Client: I have a nanobody design against the penicillin-binding protein activator LpoB from Desulfurobacteriaceae.

The target sequence, possibly one domain of the protein, is: MKKLALAGLFVISMLSGCMTEVNKTPVIISENSSCAVMPFINYSETPLAGESAASIAFGVLKSKGYNVSKAFDSKEKDFDSLEIKNIERQLKTEGYTCVIGGYVNEWRYKTGIDGEPAVSVTIYVENLKTGNVISTLTVSGTSWGHKSIGVLYQELLNKEF

The starting design is: QVQLVESGGALVQPGGSLRLSCAASGFLSFLYVISWYRQAPGKEREWVAAISVGTGVTSYEDSVKGRFTISRDDARNTVYLQMNSLKPEDTAVYYCARSILLKPGGPDYWGQGTQVTVSS

Folding the sequences together gives this model.
């Protein structure tokens, strides 16, 4: 019994000597591994574009295997900055460590053309403990033909994630 | 697929300085964190410093704060570790590694490592 236990410990020790897992994780990674996607703030003239942009971003992140939760339930409203701060406070109490938020800067079809979409969305990752933005990206684009805003935006995000 | 290649490891005297380079090839997502780790003989590999690709936000393990500086040159797609006031305890193989924000766990890609030796 004691000899088998010592042999088992020795084998485990040799295997762990070749592995890289009992490493300290960077604070930026360890503090930002449980994240929720919030509604995005809508600066465009299109109603509900903030929720639309957040929903598409969530879908792209999930499809690429990112560990994110959805912090909105299709309330069919545009959220202001105070409401976003309230959502962050609730998420912190639920044990989330970071949020993905954003701003919709443009979300429209151009006039006088066959519905050419134009989109601009800023996405950020924020640490909930510190309030610091730890990563950010703006995607912007237009397209010809019959492509929808949502499809254009999803394609732009797929290139960046 | 990103690839990371370290360089710049050397033998230096205590109190000396050294700059390590981590050259990245391929796309660096705004969600990537590029880190330096080190592994001394007989010890587990430990995190040293990290930089966010998206914002350049940096973080450091307590034992290297004030002595080491991580930085990035976007034009060369290269991450640096400037190591000052080196001590014998800093002797290790240094690895450049990629971790991803929003995913749990440690790095999912490692360079080959570069040896740093601090001795008289």
């Amino acid at each position: 019994m004691k000899k088998l236990a010592l042999a088992g410990l020795f084998v485990i020790s040799m295997l762990s000597g070749c592995m890289t897992e009992v490493n300290k994780t960077p604070v930026i990674i360890s503090e930002n591994s449980s994240c929720a996607v919030m509604p995005f703030i809508n600066y465009s003239e299109t109603p509900l574009a903030g929720e639309s942009a957040a929903s598409i971003a969530f879908g792209v992140l999930k499809s690429k295997g990112y560990n994110v939760s959805k912090a909105f339930d299709s309330k069919e409203k545009d959220f202001d900055s105070l409401e976003i701060k309230n959502i962050e406070r609730q998420l912190k109490t639920e044990g989330y460590t970071c949020v993905i938020g954003g701003y919709v800067n443009e979300w429209r079809y151009k006039t006088g053309i066959d519905g050419e979409p134009a989109v601009s969305v800023t996405i950020y990752v924020e640490n909930l403990k510190t309030g610091n933005v730890i990563s950010t990206l703006t995607v912007s684009g237009t397209s010809w033909g019959h492509k929808s805003i949502g499809v254009l935006y999803q394609e732009l995000l797929n290139k960046e994630f | 697929q990103v690839q990371l290649v370290e360089s710049g490891g050397a033998l230096v005297q205590p109190g000396g300085s050294l700059r390590l380079s981590c050259a990245a090839s391929g796309f660096l997502s705004f969600l990537y964190v590029i880190s330096w780790y080190r592994q001394a003989p007989g010890k587990e590999r430990e995190w040293v410093a990290a930089i966010s690709v998206g914002t350049g936000v940096t973080s450091y393990e307590d034992s290297v704060k004030g002595r080491f500086t991580i930085s990035r040159d976007d034009a060369r797609n290269t991450v640096y570790l400037q190591m000052n006031s080196l001590k014998p305890e800093d002797t290790a193989v240094y690895y450049c590694a990629r971790s991803i924000l929003l995913k749990p766990g440690g790095p999912d890609y490692w360079g080959q490592g570069t040896q740093v030796t601090v001795s008289s």

How does it sit on the target?

Consultant: Every structure and outcome here is a computational prediction, and none comes from an assay. Numbering is sequential along each chain.

In CDR1, binder F30 lies against target S135, T136, L137 and F161. In CDR2, binder S52 and T55 hydrogen-bond to the backbone of target I134, part of a strand. In CDR3, binder L102 settles among target C35, Y66, V68 and I100. The framework also takes part, with binder W47 lying along target K24 to V27 and binder E61 forming a salt bridge with target K24.

Each variant is compared with the template, meaning the best design so far.

Client: Binder G54 in CDR2 only grazes target S135 and T136. What does G54->L do?

Consultant: Predicted binding is reduced, and the variant has no reliable placement on the target. A branched hydrophobic side chain may be too bulky this close to the strand.

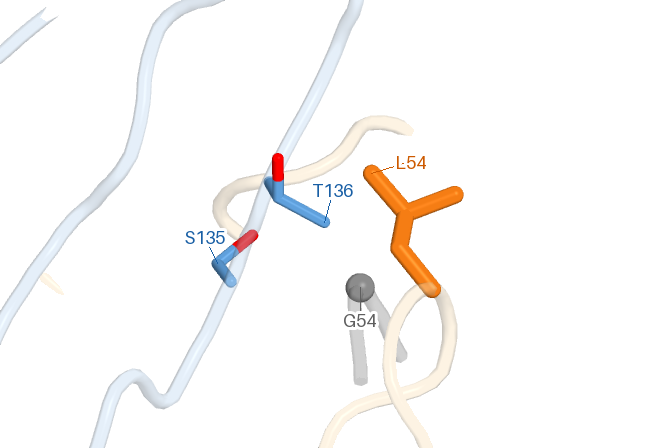
G54->L beside target S135 and T136, with the old side chain in gray, the new one in orange and target residues in blue. Each close-up shows one of several predicted models, with close polar atoms joined by dashes; the discussion ignores those that don't recur across predictions.

Client: The binder's own I100, in CDR3, rests on target Y66. What about I100->L?

Consultant: The calculation disfavors it and settles on no clear arrangement. Leucine is the same size as isoleucine, so the position of the branch probably matters.

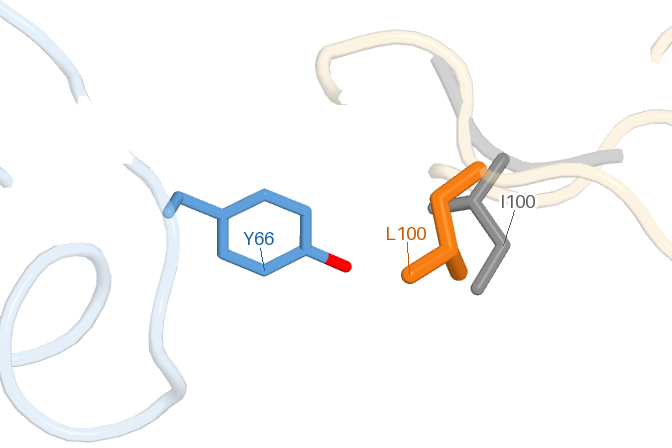
I100->L in the binder, shown with target Y66.

Client: Its neighbor L101 touches target I134. How does L101->Y fare?

Consultant: Predicted binding is weaker. The tyrosine's contacts are uncertain, but a rigid ring with a polar tip may fit this hydrophobic spot less well than leucine.

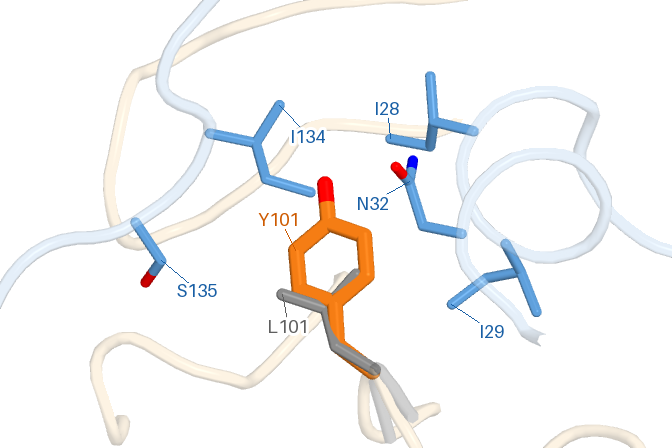
L101->Y with target I28, I29, N32, I134 and S135.

Client: In CDR1, binder S29 hydrogen-bonds to the backbone of target E160. And S29->R?

Consultant: That edit is expected to hurt, and it yields no dependable structure. Arginine near glutamate sounds attractive, but the serine's partner is the backbone, and a long side chain may crowd that close approach.

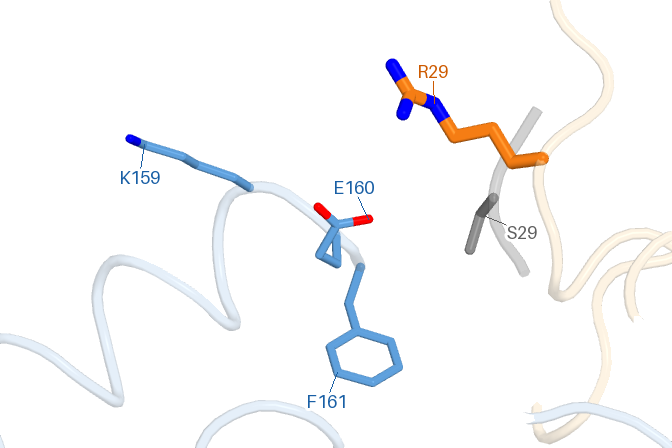
S29->R near target K159, E160 and F161.

Client: Besides its side-chain contacts with target C35, Y66, V68 and I100, binder L102 makes backbone hydrogen bonds with target N32 and N67. What happens with L102->Y?

Consultant: Predicted binding is reduced, with the docking left uncertain. The hydrophobic pocket around the leucine plausibly has too little room for tyrosine.

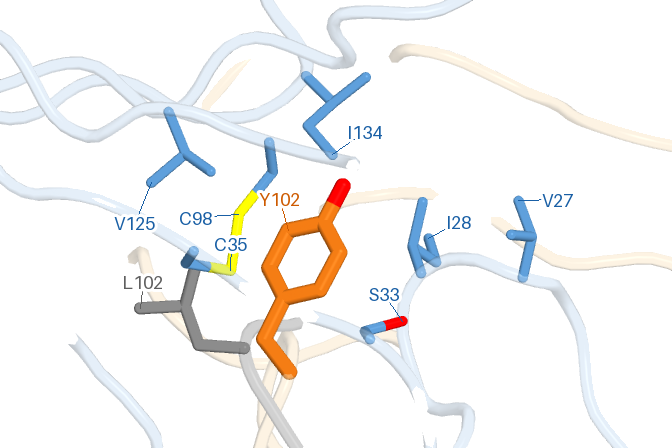
L102->Y among target residues including C35, C98, V125 and I134.

Client: Binder F30 covers target S135 to L137 and F161. What is the result of F30->D?

Consultant: It is disfavored by the calculation, and no trustworthy complex emerges. Aspartate removes a broad aromatic surface and would put a charge beside nonpolar side chains, both likely costs.

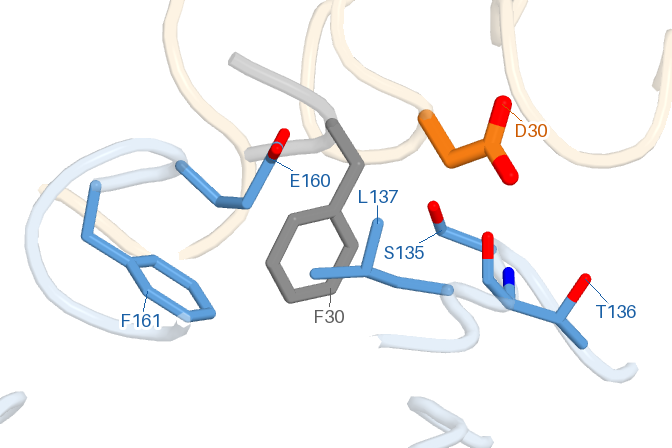
F30->D with target S135, T136, L137, E160 and F161.

Client: Back at binder G54, with its faint contact to target S135 and T136, what about G54->R?

Consultant: Predicted binding is weaker, and the arginine's contacts can't be assigned. Leucine and arginine differ greatly in chemistry, which suggests that bulk is their shared problem.

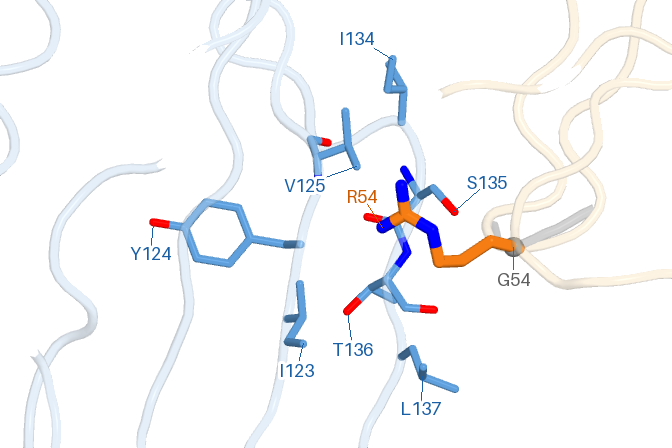
G54->R laid onto the template's pose, with target I123 to V125 and I134 to L137.

Client: Binder S59 in CDR2 just brushes target V27 and I28. How does S59->L do?

Consultant: It is expected to hurt. The model can't place this variant with confidence, and the contacts don't explain the loss, since those hydrophobic neighbors would seem to suit leucine.

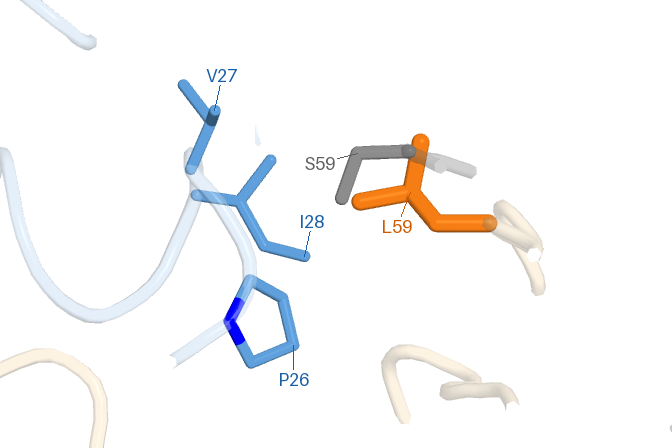
S59->L beside target P26, V27 and I28.

Client: Binder V33 in CDR1 leans on target I28 and I29. What does V33->P give?

Consultant: Reduced predicted binding, with no well-defined complex. Proline restricts the backbone and lacks an amide hydrogen, so it may distort the end of CDR1.

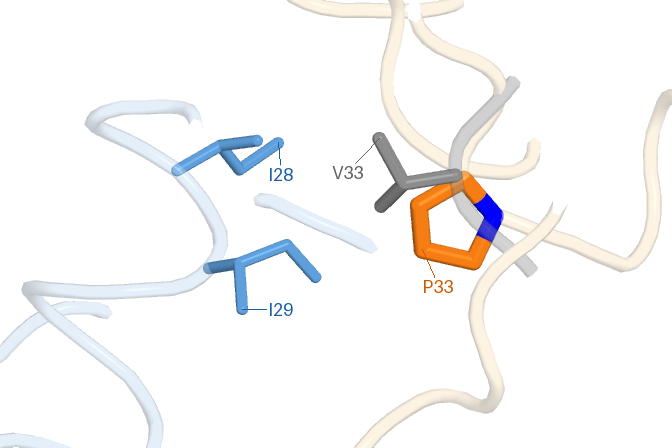
V33->P laid onto the template's pose, with target I28 and I29.

Client: And L31->P, where the binder's leucine contacts target Y66 and F161?

Consultant: The calculation disfavors it, and the binding geometry is unresolved. Proline probably can't reach across those aromatic rings, and it may also bend the loop beside binder F30. The starting design is still the template.

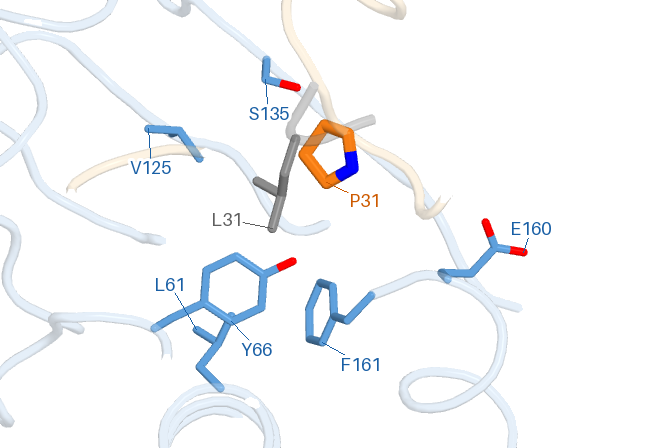
L31->P laid onto the template's pose, with target residues including L61, Y66 and F161.

Client: What about G54->S, at the binder glycine that skims target S135 and T136?

Consultant: Predicted binding is greatly improved, and this variant becomes the template. The serine hydrogen-bonds to target S135 and to the backbone of target T136. Elsewhere, binder F30, T55 and S59 gain contact with target E160, V133 and I28 respectively, while binder V33 loses touch with I28.

Serine appears small enough to fit where leucine and arginine do not, and its hydroxyl can engage the strand's polar groups.

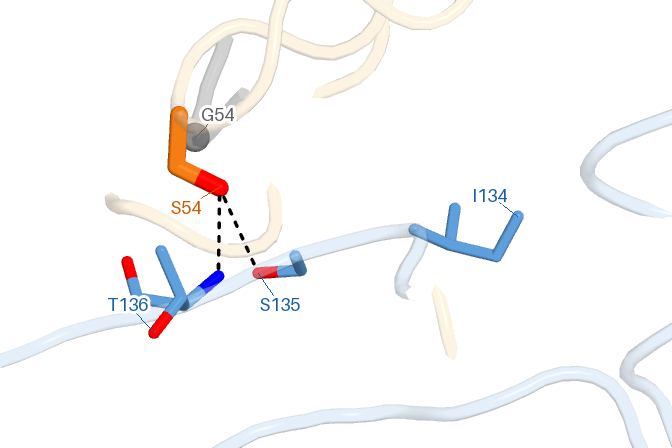
G54->S alongside target I134, S135 and T136.

Client: In that template, binder K103 in CDR3 lies against target Y66. How does K103->F compare?

Consultant: Predicted binding is much weaker. The phenylalanine touches target G65 and Y66, but binder L102 loses its contact with target V125. The ring may shift the loop and unseat that leucine, so a local gain in contact can carry a cost next door.

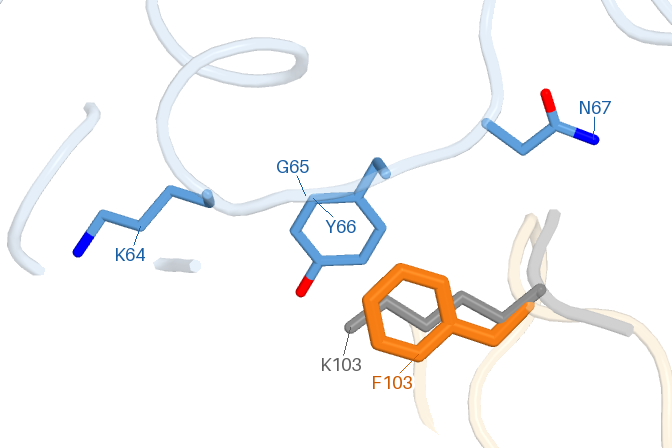
K103->F with target K64 to N67, the earlier binder laid onto the variant's pose.

Client: Binder I100 still rests on target Y66. What does I100->L do with S54 present?

Consultant: It is strongly disfavored by the calculation, again without a credible placement. A loss in both backgrounds suggests that isoleucine's branch, close to the backbone, helps shape CDR3 against the tyrosine.

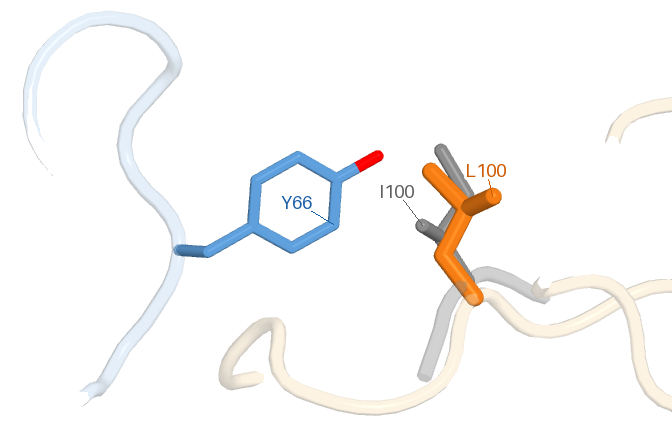
I100->L in the S54 template, shown with target Y66.

Client: Binder F27 in CDR1 now contacts target E160 and F161. What about F27->Y?

Consultant: Predicted binding is reduced. The tyrosine only grazes target E160 and no longer meets F161. Its hydroxyl may need room or solvent, drawing the ring away from the surface.

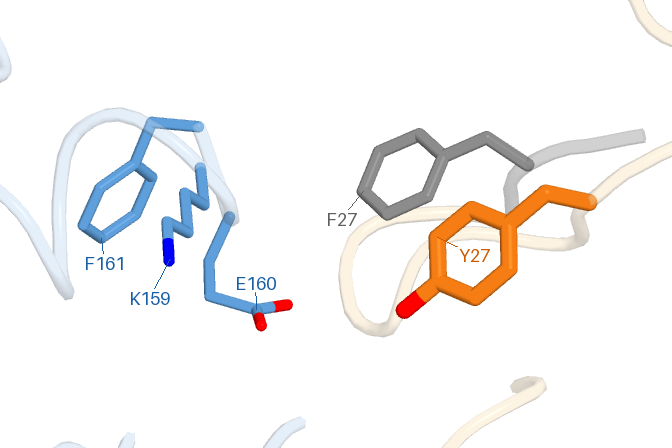
F27->Y near target K159, E160 and F161.

Client: Here binder L102 sits among target C35, Y66, I100 and V125, with a backbone hydrogen bond to target N67. What follows from L102->I?

Consultant: It is expected to hurt a great deal. Isoleucine keeps those side-chain contacts but loses the backbone bond. Binder L101 and P104 pick up target V125 and S33 respectively, and binder T55 loses target V133.

Branching next to the backbone probably disturbs the pairing with target N67. Together with the tyrosine result, this points to a site that needs leucine's particular shape.

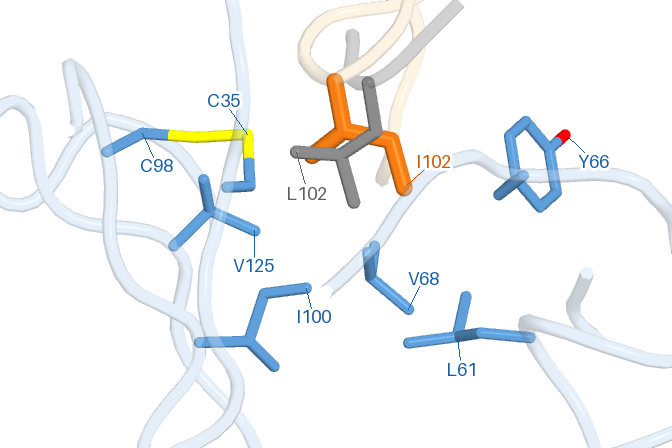
L102->I among target residues including C35, Y66, V68, I100 and V125.

Client: Binder Y32 in CDR1 has no persistent contact with the target. What does Y32->S do?

Consultant: Predicted binding is stronger, so the edit joins S54 in the template. The serine has no stable target contact either. Binder R45 gains contact with target T20, while binder L31 and S99 lose target F161 and I29 respectively, and binder S29 loses its hydrogen bond to target E160.

Those changes don't explain the gain. Removing a large ring might let the loops settle differently.

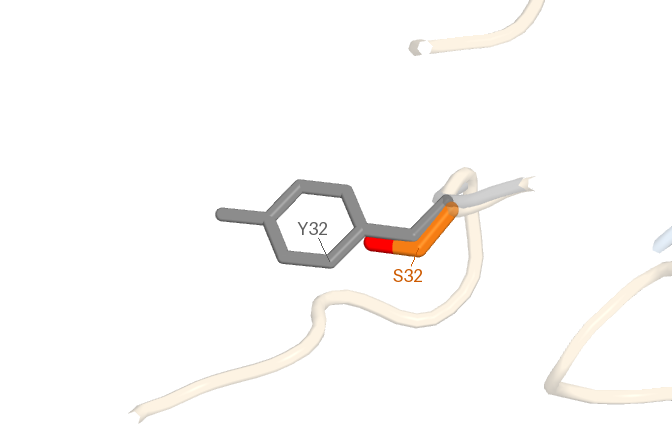
Y32->S, with no target residue close enough to be drawn.

Client: Binder P104 in CDR3 also lacks a lasting target contact. How about P104->G?

Consultant: The calculation favors it, and it is carried forward with S32 and S54. The glycine makes no consistent contact, though binder Y37 in the framework now meets target P26. Any benefit is probably indirect, perhaps from a freer backbone easing strain in CDR3.

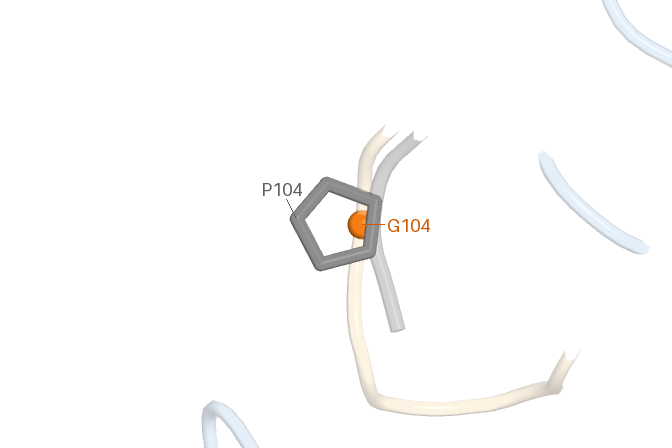
P104->G, with no target residue near enough to show.

Client: Binder S54 hydrogen-bonds to target S135 and the backbone of T136. What happens with S54->N?

Consultant: Predicted binding is sharply reduced, and the template keeps serine. Asparagine retains the bond to target T136 but merely rests against S135. Binder F27 loses target F161 as binder L31 gains it, and binder Y37 loses target V22 and P26.

Polarity alone seems insufficient here. The larger amide may nudge the whole nanobody, in keeping with the size limit suggested by leucine and arginine.

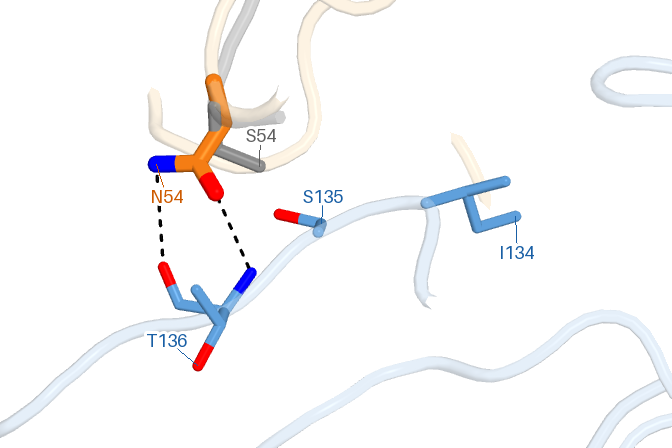
S54->N alongside target I134, S135 and T136.

Client: Which design ranks highest overall?

Consultant: The one combining Y32->S, G54->S and P104->G. Its predicted binding is much stronger than the starting design's, and its interface is modelled with confidence.

Its sequence is: QVQLVESGGALVQPGGSLRLSCAASGFLSFLSVISWYRQAPGKEREWVAAISVSTGVTSYEDSVKGRFTISRDDARNTVYLQMNSLKPEDTAVYYCARSILLKGGGPDYWGQGTQVTVSS

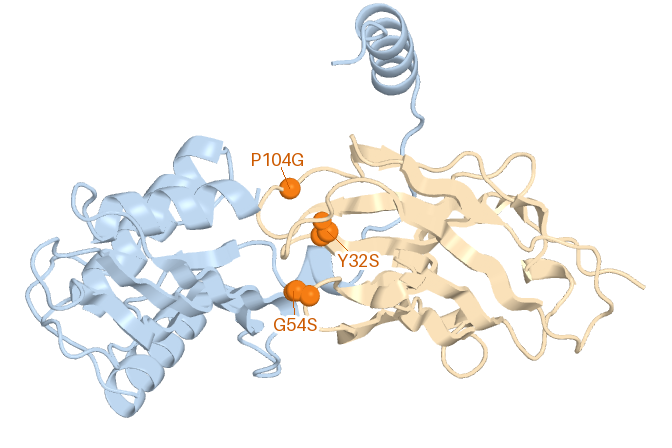
The whole final complex, with the target in pale blue, the binder in pale orange and the side chains that differ from the start as orange spheres.

Client: So what does this target want from a binder?

Consultant: The predictions favor small hydroxyl side chains along target I134 to T136, supplied by binder S52, S54 and T55. At position 54, serine is preferred to both glycine and the larger residues tried.

They also favor closely fitted hydrophobic side chains: phenylalanine at binder 27 and 30 near target F161, leucine at 31 and isoleucine at 100 against target Y66, and leucine at 101 on target I134. Binder L102 fills the pocket by target C35 and V125 while pairing with the backbone of target N67, and lysine is preferred to phenylalanine at binder 103. Framework residues Y37, R45, W47 and E61 meet the target's V22 to V27 stretch, though no variant tests them. Away from direct contact, serine at binder 32 and glycine at 104 are expected to help.

In the binder, the predictions argue against proline at 31 or 33, aspartate at 30, arginine at 29, leucine at 59, and tyrosine at 27, 101 or 102. Even exchanging leucine and isoleucine at 100 or 102 is expected to hurt.